Biochemist: The target is an HTH gntR-type domain-containing protein from an unclassified Phenylobacterium: MAIRRLEPYRHAVTDLRDRLRTGVLAPGTRIVAKDVSEDLGLSPTPVREAMARLAGEGLLVERRGDGFFVRVPTAPYLAELYRLSLVILLEAQQGERRPRPDLSLVLGGEAQRDPVRAVERLFLAWAGESEGTALGAFYGLVLNQLGPVRRVEAQLLPDLAAEAQALVALAEVPNDHLRRDALTEFHARRVPFAAALAQLLAPADDG

The starting binder is a nanobody: EVQLVESGGGLVQAGGSLRLSCVASGIDIEKSIMAWYRQPPGNERDWVATIVDDLIRYADSVKGRFTVSRDNAKNTLYLQMNSLEPEDTATYYCWDFRYNIWGQGTLVTVSS

Folding the sequences together gives this model.
Amino acid sequence: MAIRRLEPYRHAVTDLRDRLRTGVLAPGTRIVAKDVSEDLGLSPTPVREAMARLAGEGLLVERRGDGFFVRVPTAPYLAELYRLSLVILLEAQQGERRPRPDLSLVLGGEAQRDPVRAVERLFLAWAGESEGTALGAFYGLVLNQLGPVRRVEAQLLPDLAAEAQALVALAEVPNDHLRRDALTEFHARRVPFAAALAQLLAPADDG
Amino acid sequence: EVQLVESGGGLVQAGGSLRLSCVASGIDIEKSIMAWYRQPPGNERDWVATIVDDLIRYADSVKGRFTVSRDNAKNTLYLQMNSLEPEDTATYYCWDFRYNIWGQGTLVTVSS
Repeated sequence: MAIRRLEPYRHAVTDLRDRLRTGVLAPGTRIVAKDVSEDLGLSPTPVREAMARLAGEGLLVERRGDGFFVRVPTAPYLAELYRLSLVILLEAQQGERRPRPDLSLVLGGEAQRDPVRAVERLFLAWAGESEGTALGAFYGLVLNQLGPVRRVEAQLLPDLAAEAQALVALAEVPNDHLRRDALTEFHARRVPFAAALAQLLAPADDG
Repeated sequence: EVQLVESGGGLVQAGGSLRLSCVASGIDIEKSIMAWYRQPPGNERDWVATIVDDLIRYADSVKGRFTVSRDNAKNTLYLQMNSLEPEDTATYYCWDFRYNIWGQGTLVTVSS
């Protein structure tokens, strides 16, 4: 049986995006195509193309004459990302929505083990990503940029697991008002922390 | 001020029952997402149950033995605990999603 491989460009995009959205590649880090190519066993061309795409997605920033760096968001930028996340989710939740006990079943255990990822998967589903909608596509861009932020939230916001459990249970409920209120509160409690969260993400070493 | 106050804990024999209360102030429990948690001595806080609208979800360890209900007129959330086992010994807390607050807790001790 032949081993199937991702096309090199797609492999590089997928790997880099995952490392960027999870914060494995820390904000402010310089990303060098040669190093990524060696890590992945790929030639540099598809890697450089992937890096350019990820810059277009907002995850990397090209500094003139100095290459690509992981974005370091400012406090206003983070506040806008949280507000945009809410706006997209509220728009995607307009109209009659079916209860999603399938999501609750799949995500219930994850809400305790990895509450950040459980909520990311819930919100992607609620935005309609798997359905190929414009809202889902743009939500994915916002969510990926928020990835590192969400993963330092526990330093400022207690009880992320309790929050995730509540949101996952909410997927089983047809109550649109309650779902919209919960989404609003989720984002409202985070926006005031944008400055502190940006500080946590700021490069520690000026080096 | 938003406040949650649990009561009804105590010492009970294995196989017995207790009903815990969580009285809410500054929160309308009818419009709230709330949960019960418990913290066994020397351990982390464990999820017990969540109430969202008319839906109640239970942890596997308590399903069939514990029942959540609420009295909107008294603004009170209840946890009815039946067929108690020594493993149910813990401090029980209620929690509110909107304000991300916990009550002070009420201790339940189940003896052999």

Where do they meet?

Structural biologist: Mostly along target helices. Numbering each chain sequentially, without an antibody scheme, the binder's Ile33, Val52, Trp95 and Phe97 cover a nonpolar patch that includes target Ala162, Ala166, Leu167, Leu170 and Leu178. Target Glu172 and Arg189 offer polar contacts. All structures and changes in binding here are computed, not measured.

Biochemist: The first mutant is Val52Phe/Asn100Leu. Val52 in CDR2 touches target Leu170 and Val173, and Asn100 in CDR3 hydrogen-bonds to target Pro158's backbone. True or false: affinity rises?

Structural biologist: False; predicted affinity falls sharply. Phe52 adds target Ala169 and Leu178, and Leu100 trades the hydrogen bond for packing against target Pro158 and Arg189. Binder Ile33 loses target Ala166 and Leu178, so the ring may prop the surfaces apart, though either substitution could be responsible.

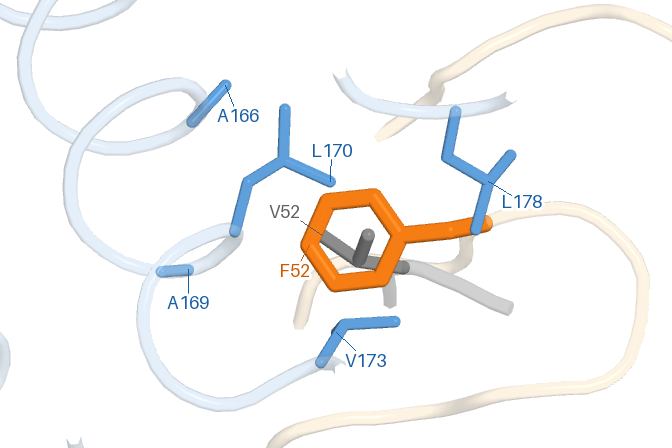
Val52Phe beside target Leu170, Val173 and Leu178, with the old side chain gray, the new one orange and the target blue. Each close-up shows one of several predicted models, with close polar atoms joined by dashes; a bond that most other predictions lack is treated as absent in the text.

Biochemist: Asp54 in CDR2 has no lasting target contact. What is the net effect of Asp54Glu?

Structural biologist: A predicted gain, so this becomes the parent sequence, on which new mutants are built and judged. Glu54 keeps the charge and also has no stable partner, so contacts don't explain the gain.

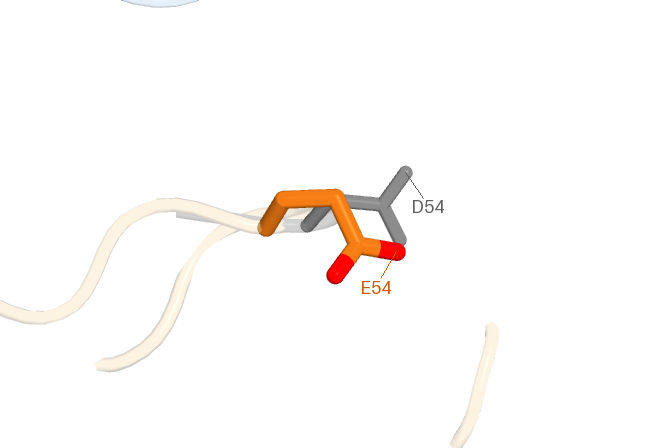
Asp54Glu, with no target residue near enough to draw.

Biochemist: Ile33 in CDR1 rests on target Ala166, Leu170 and Leu178. Should Ile33Leu bind worse than the parent sequence?

Structural biologist: Yes, it is predicted to. Leu33 keeps Ala166 and Leu170 but loses Leu178. The side chains are the same size, so isoleucine's branching probably fits this patch better.

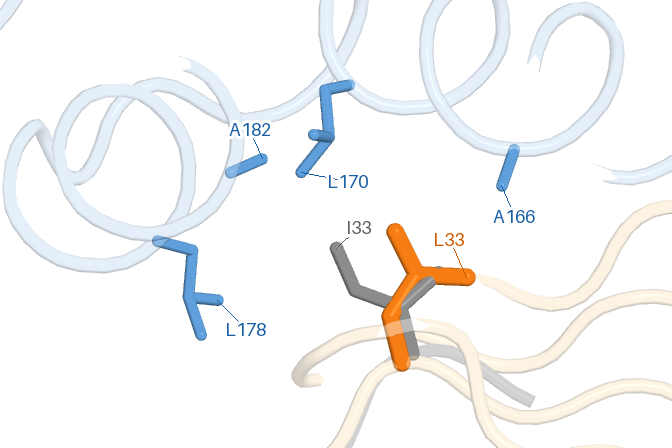
Ile33Leu with target Ala166, Leu170 and Leu178.

Biochemist: Val52 now lies against target Ala169, Leu170 and Val173. True or false: Val52Met boosts affinity?

Structural biologist: False; computed affinity drops steeply. The binder docks differently, with Met52 on target Glu110 and Arg121. The original niche seems too tight for a longer side chain, even a hydrophobic one.

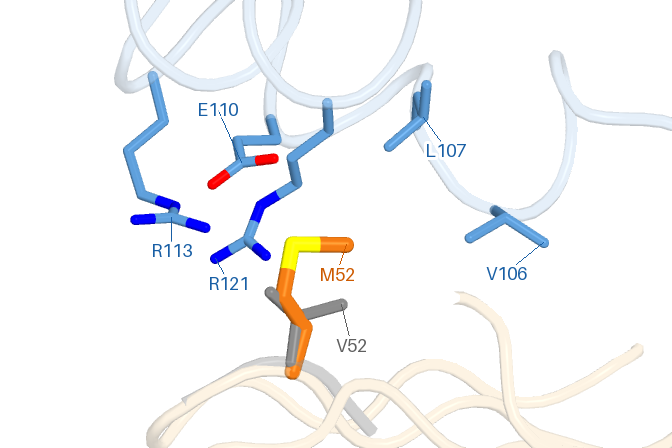
Val52Met near target Glu110 and Arg121, with the old binder overlaid on the new pose.

Biochemist: In CDR2, Leu55 touches target Glu172 and Val173, while Arg57 touches target Ala169 and forms a salt bridge with Glu172. What does Leu55Val/Arg57Lys do overall?

Structural biologist: It improves predicted binding, and both substitutions join the parent sequence. Val55 keeps leucine's partners, Lys57 keeps the salt bridge but leaves Ala169, and framework Trp47 gains target Gln112. Less bulk may let the binder settle better, but this mutant cannot separate the substitutions.

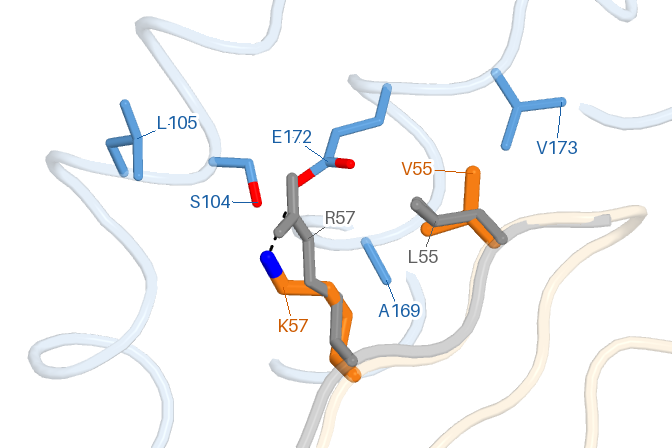
Leu55Val/Arg57Lys with target Ala169, Glu172 and Val173.

Biochemist: Arg98 in CDR3 makes a backbone hydrogen bond with target Arg189. Should we expect Arg98Phe to bind worse?

Structural biologist: Yes, far worse in the prediction. The binder shifts to another pose, with Phe98 contacting target Arg100 and Ser130. Phenylalanine could make the same backbone bond, so the old contact doesn't explain the move.

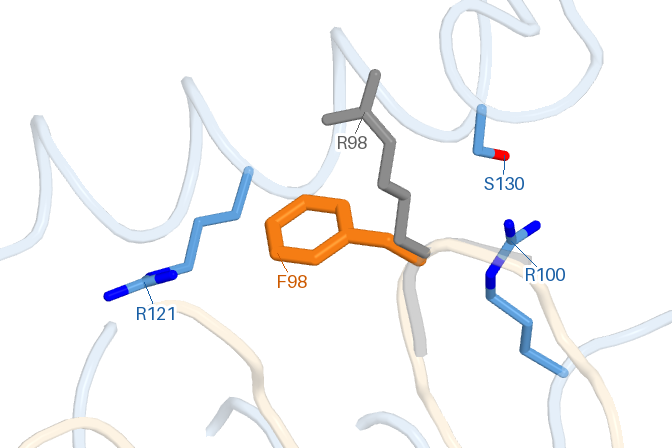
Arg98Phe near target Arg100 and Ser130, with the old binder overlaid on the new pose.

Biochemist: Binder Asp53 touches target Val173, and Lys57 pairs with target Glu172. True or false: Asp53Gly/Lys57Ser raises affinity?

Structural biologist: False; modelled affinity stays about level, and the parent sequence stands. Gly53 only grazes target Leu178, and Ser57 brushes target Ala169 and Glu172. Either the salt bridge is worth little, as is common near solvent, or glycine offsets its loss.

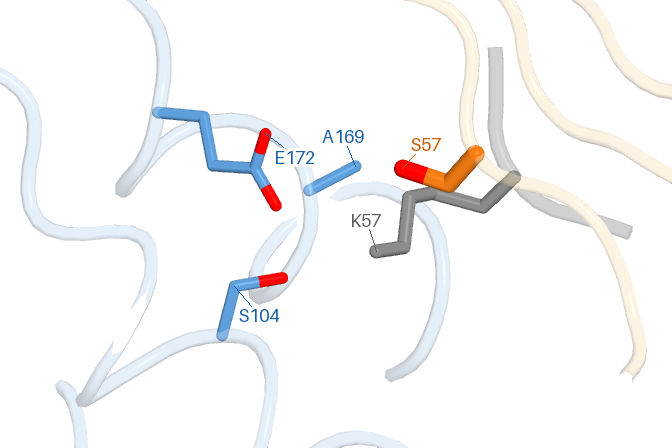
Lys57Ser with target Ser104, Ala169 and Glu172.

Biochemist: Val55 contacts target Glu172 and Val173. What is the net effect of the reversion Val55Leu?

Structural biologist: Essentially none is predicted, so Val55 stays. Leu55 touches the same residues, which suggests that the earlier paired gain comes from Arg57Lys.

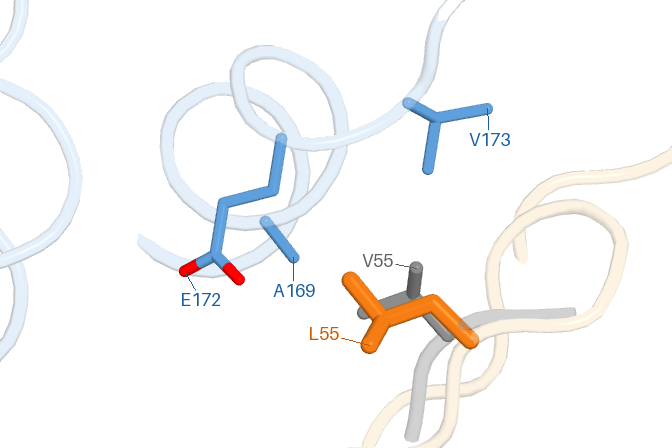
Val55Leu with target Ala169, Glu172 and Val173.

Biochemist: Val55Leu/Arg98Phe alters that same position and the residue bonded to target Arg189. Should it bind worse than the parent sequence?

Structural biologist: Yes, predicted binding is much weaker, and no reliable pose emerges. Given how each substitution fares alone, Arg98Phe is the likely cause.

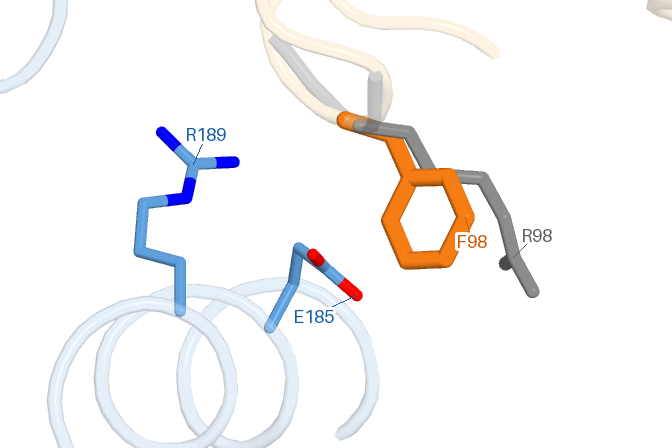
Arg98Phe near target Glu185 and Arg189, with the mutant overlaid on the earlier pose.

Biochemist: Val55 sits against target Glu172 and Val173, with Lys57 bridging to Glu172. True or false: Val55Ile/Lys57Arg strengthens binding?

Structural biologist: False; a large loss is predicted. Ile55 keeps valine's partners, and Arg57 retains the bridge while adding target Ser104 and Ala169. However, binder Ile33 loses target Leu178, and Trp47 loses target Gln112. Arginine may seat the binder less well despite its extra contacts, though isoleucine could contribute.

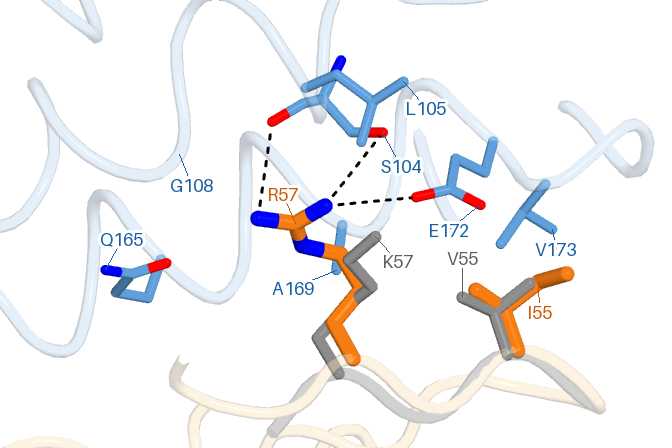
Val55Ile/Lys57Arg with target Ser104, Ala169, Glu172 and Val173.

Biochemist: Phe97 in CDR3 nestles among target Glu163, Ala166, Leu167 and Ala182, with a backbone hydrogen bond to Arg189. What is the net result of Lys57His/Phe97Pro, which also replaces target Glu172's partner?

Structural biologist: A heavy loss in computed binding. The binder relocates, putting His57 by target Ala195, Ala196 and Gln199, and Pro97 on target Gln155. Proline removes the aromatic ring and constrains the backbone, plausibly undoing an anchor, but its effect isn't isolated.

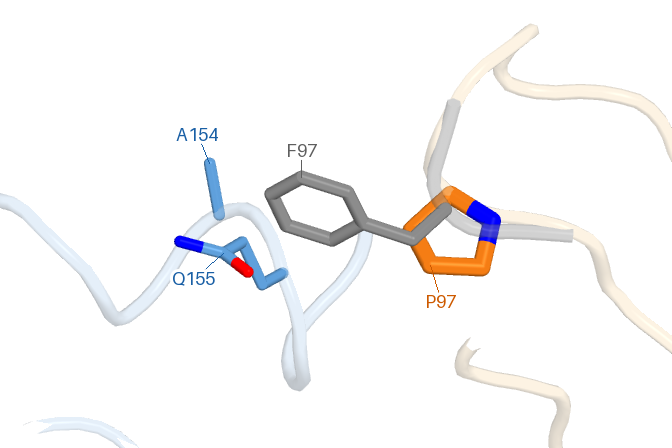
Phe97Pro near target Ala154 and Gln155, with the old binder overlaid on the new pose.

Biochemist: Thr50 in CDR2 touches target Ala166, and Val52 covers target Ala169, Leu170 and Val173. Should Thr50Val/Val52Ile bind worse?

Structural biologist: Yes, far worse by prediction, with no trustworthy pose. Losing threonine's hydroxyl or enlarging residue 52 might disturb a close fit.

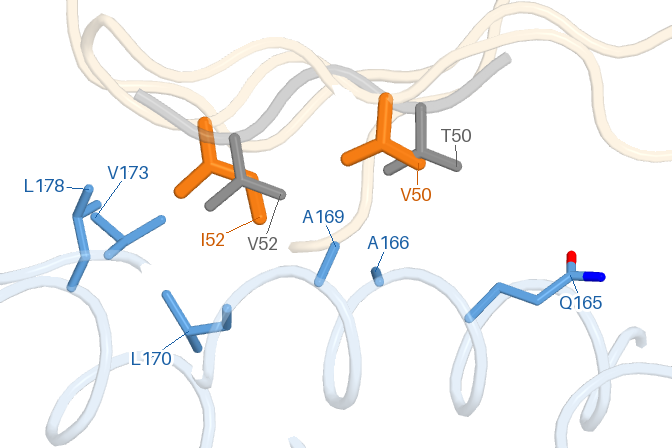
Thr50Val/Val52Ile with target Ala166, Ala169, Leu170 and Val173.

Biochemist: True or false: Thr50Val/Val52Met, at those same contacts, boosts affinity?

Structural biologist: False; expected affinity plunges, again without a dependable pose. Val52Met is damaging alone, so this says little about Thr50Val.

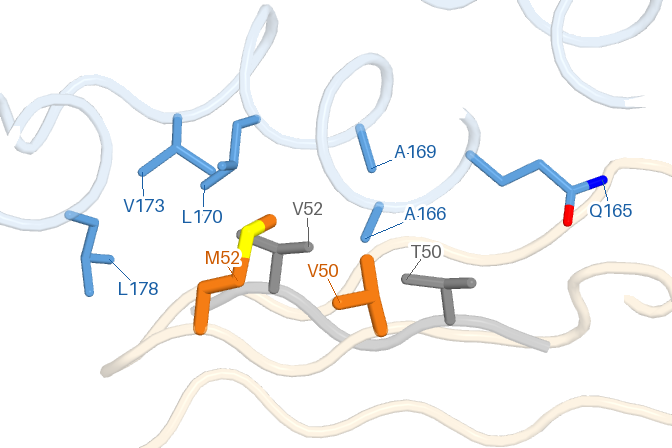
Thr50Val/Val52Met with target Ala166, Ala169, Leu170 and Val173.

Biochemist: Lys31 in CDR1 just skims target Leu178, and Arg98 bonds to target Arg189. What is the net effect of Lys31Glu/Arg98Phe?

Structural biologist: A large predicted loss. In an altered pose, Glu31 has no lasting contact and Phe98 lies on target Leu124 and Ala125. Reversing the charge at 31 apparently doesn't compensate for Arg98Phe.

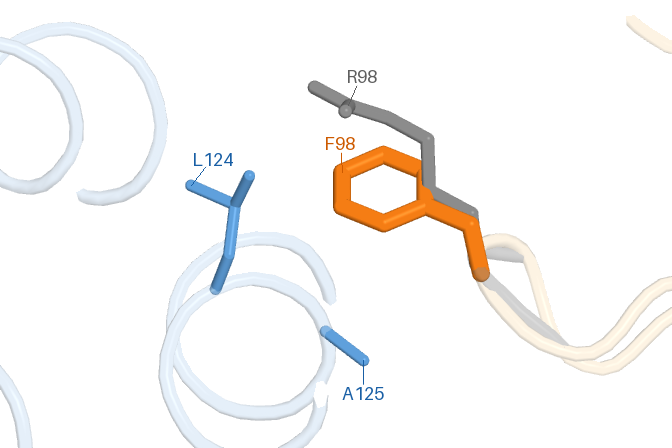
Arg98Phe near target Leu124 and Ala125, with the old binder overlaid on the new pose.

Biochemist: Val52Phe/Phe97Tyr changes the valine over target Leu170 and the ring over target Leu167. Should it trail the parent sequence?

Structural biologist: Yes, by a wide predicted margin. Tyr97 keeps phenylalanine's contacts, adds target Glu185 and hydrogen-bonds to target Ala182's backbone. But Phe52 loses target Ala169 and Leu170, and neighbouring Asp53 and Val55 shed contacts too. Crowding at 52 seems likelier to blame, though tyrosine's own effect is unknown.

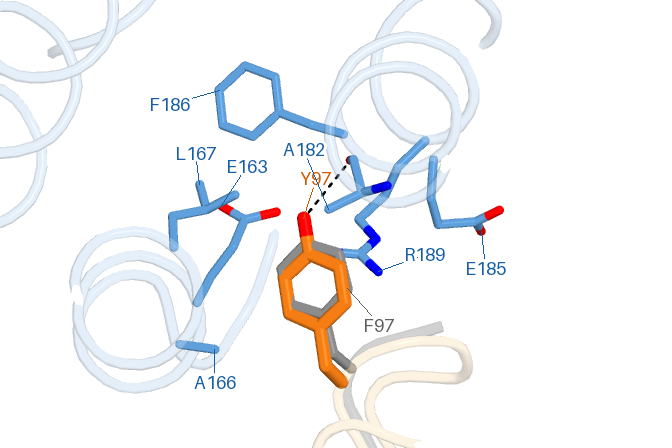
Phe97Tyr with target Leu167, Ala182, Glu185 and Arg189.

Biochemist: Thr50 and Phe97 both touch target Ala166. True or false: Thr50Ile/Phe97Tyr improves affinity?

Structural biologist: False; modelled affinity falls greatly. The binder moves, with Ile50 on target Leu105 and Val106, and Tyr97 among target Arg100, Leu103, Leu107 and Arg121. Since Tyr97 fits the original site in the previous mutant, bulk at 50 may drive the move.

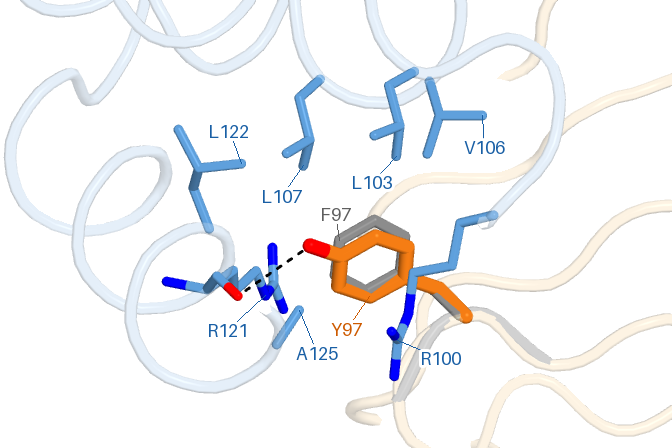
Phe97Tyr near target Arg100, Leu103, Leu107 and Arg121, with the old binder overlaid on the new pose.

Biochemist: Arg98 has its backbone bond to target Arg189, while Tyr99 has no persistent target contact. What does Arg98Phe/Tyr99Lys do on balance?

Structural biologist: It gives a predicted gain, and both substitutions enter the parent sequence. Phe98 keeps the backbone bond and spreads across target Leu178, Asp181, Ala182 and Glu185, while CDR2 gains contacts with target Ala169, Asn175 and Leu178. Lys99 finds no stable partner, yet Arg98Phe alone fares badly in the same background, so Tyr99Lys makes the difference. Perhaps it restores the loop's positive charge near an acidic surface, or avoids adjacent aromatic rings that favor other poses.

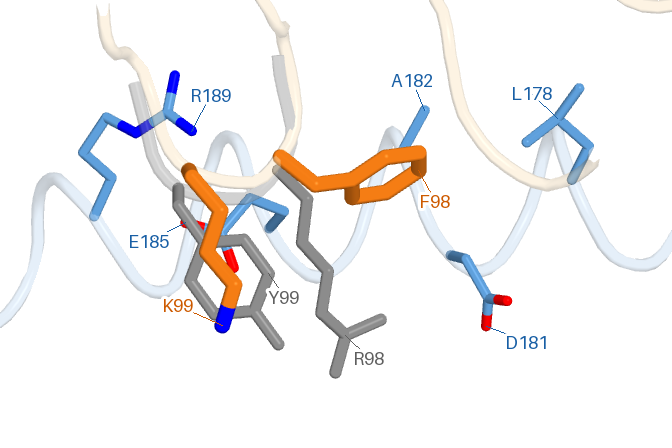
Arg98Phe/Tyr99Lys with target Leu178, Asp181, Ala182, Glu185 and Arg189.

Biochemist: Ile33 contacts target Ala166, Leu170 and Leu178, and Phe97 now reaches target Glu185 as well as its earlier partners. Should Ile33Asn/Phe97His bind worse?

Structural biologist: Yes, weaker binding is predicted. Asn33 hydrogen-bonds to Ala166's backbone but loses both leucines, and His97 retains only target Ala166 and Leu167. Polar side chains probably cover this greasy patch poorly, though their shares of the loss are unclear.

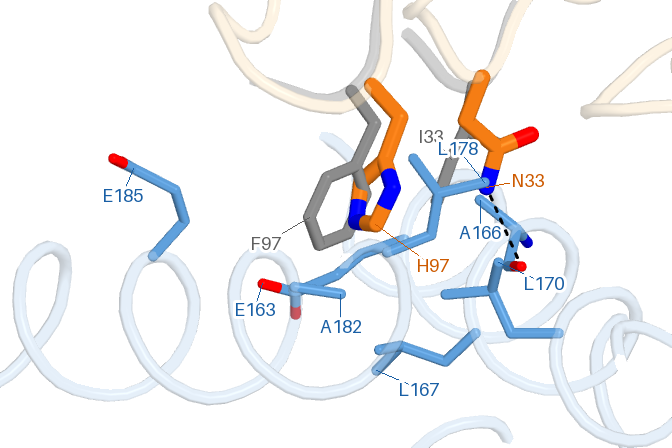
Ile33Asn/Phe97His with target Ala166, Leu167, Leu170 and Leu178.

Biochemist: Which design comes out best overall?

Structural biologist: Asp54Glu/Leu55Val/Arg57Lys/Arg98Phe/Tyr99Lys, which has a confidently modelled interface and is predicted to bind far better than the start: EVQLVESGGGLVQAGGSLRLSCVASGIDIEKSIMAWYRQPPGNERDWVATIVDEVIKYADSVKGRFTVSRDNAKNTLYLQMNSLEPEDTATYYCWDFFKNIWGQGTLVTVSS

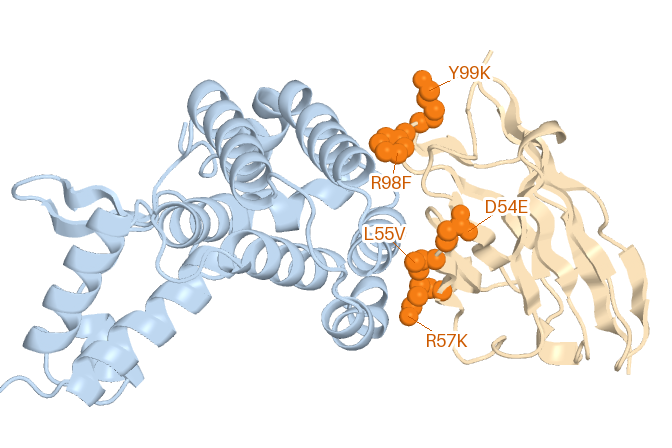
The final complex, with the target pale blue, the binder pale orange and the substituted side chains as orange spheres.

Biochemist: What does this target want from a binder?

Structural biologist: The predictions favor closely fitted hydrophobic side chains over its helical alanines and leucines: isoleucine at binder position 33, a compact valine at 52 and phenylalanine at 97. Phenylalanine at 98 extends that cover, but is favored only alongside Lys99. Binder Tyr37, Trp47, Trp95 and Trp102 also line the interface, though no mutant tests them.

At the edge, the predictions prefer glutamate to aspartate at 54, accept valine or leucine at 55, and favor lysine over arginine at 57, where the salt bridge to target Glu172 may be dispensable. They argue against enlarging residue 52 and, on the evidence of paired substitutions only, against nonpolar replacements for Thr50, proline at 97, and polar side chains at 33 and 97.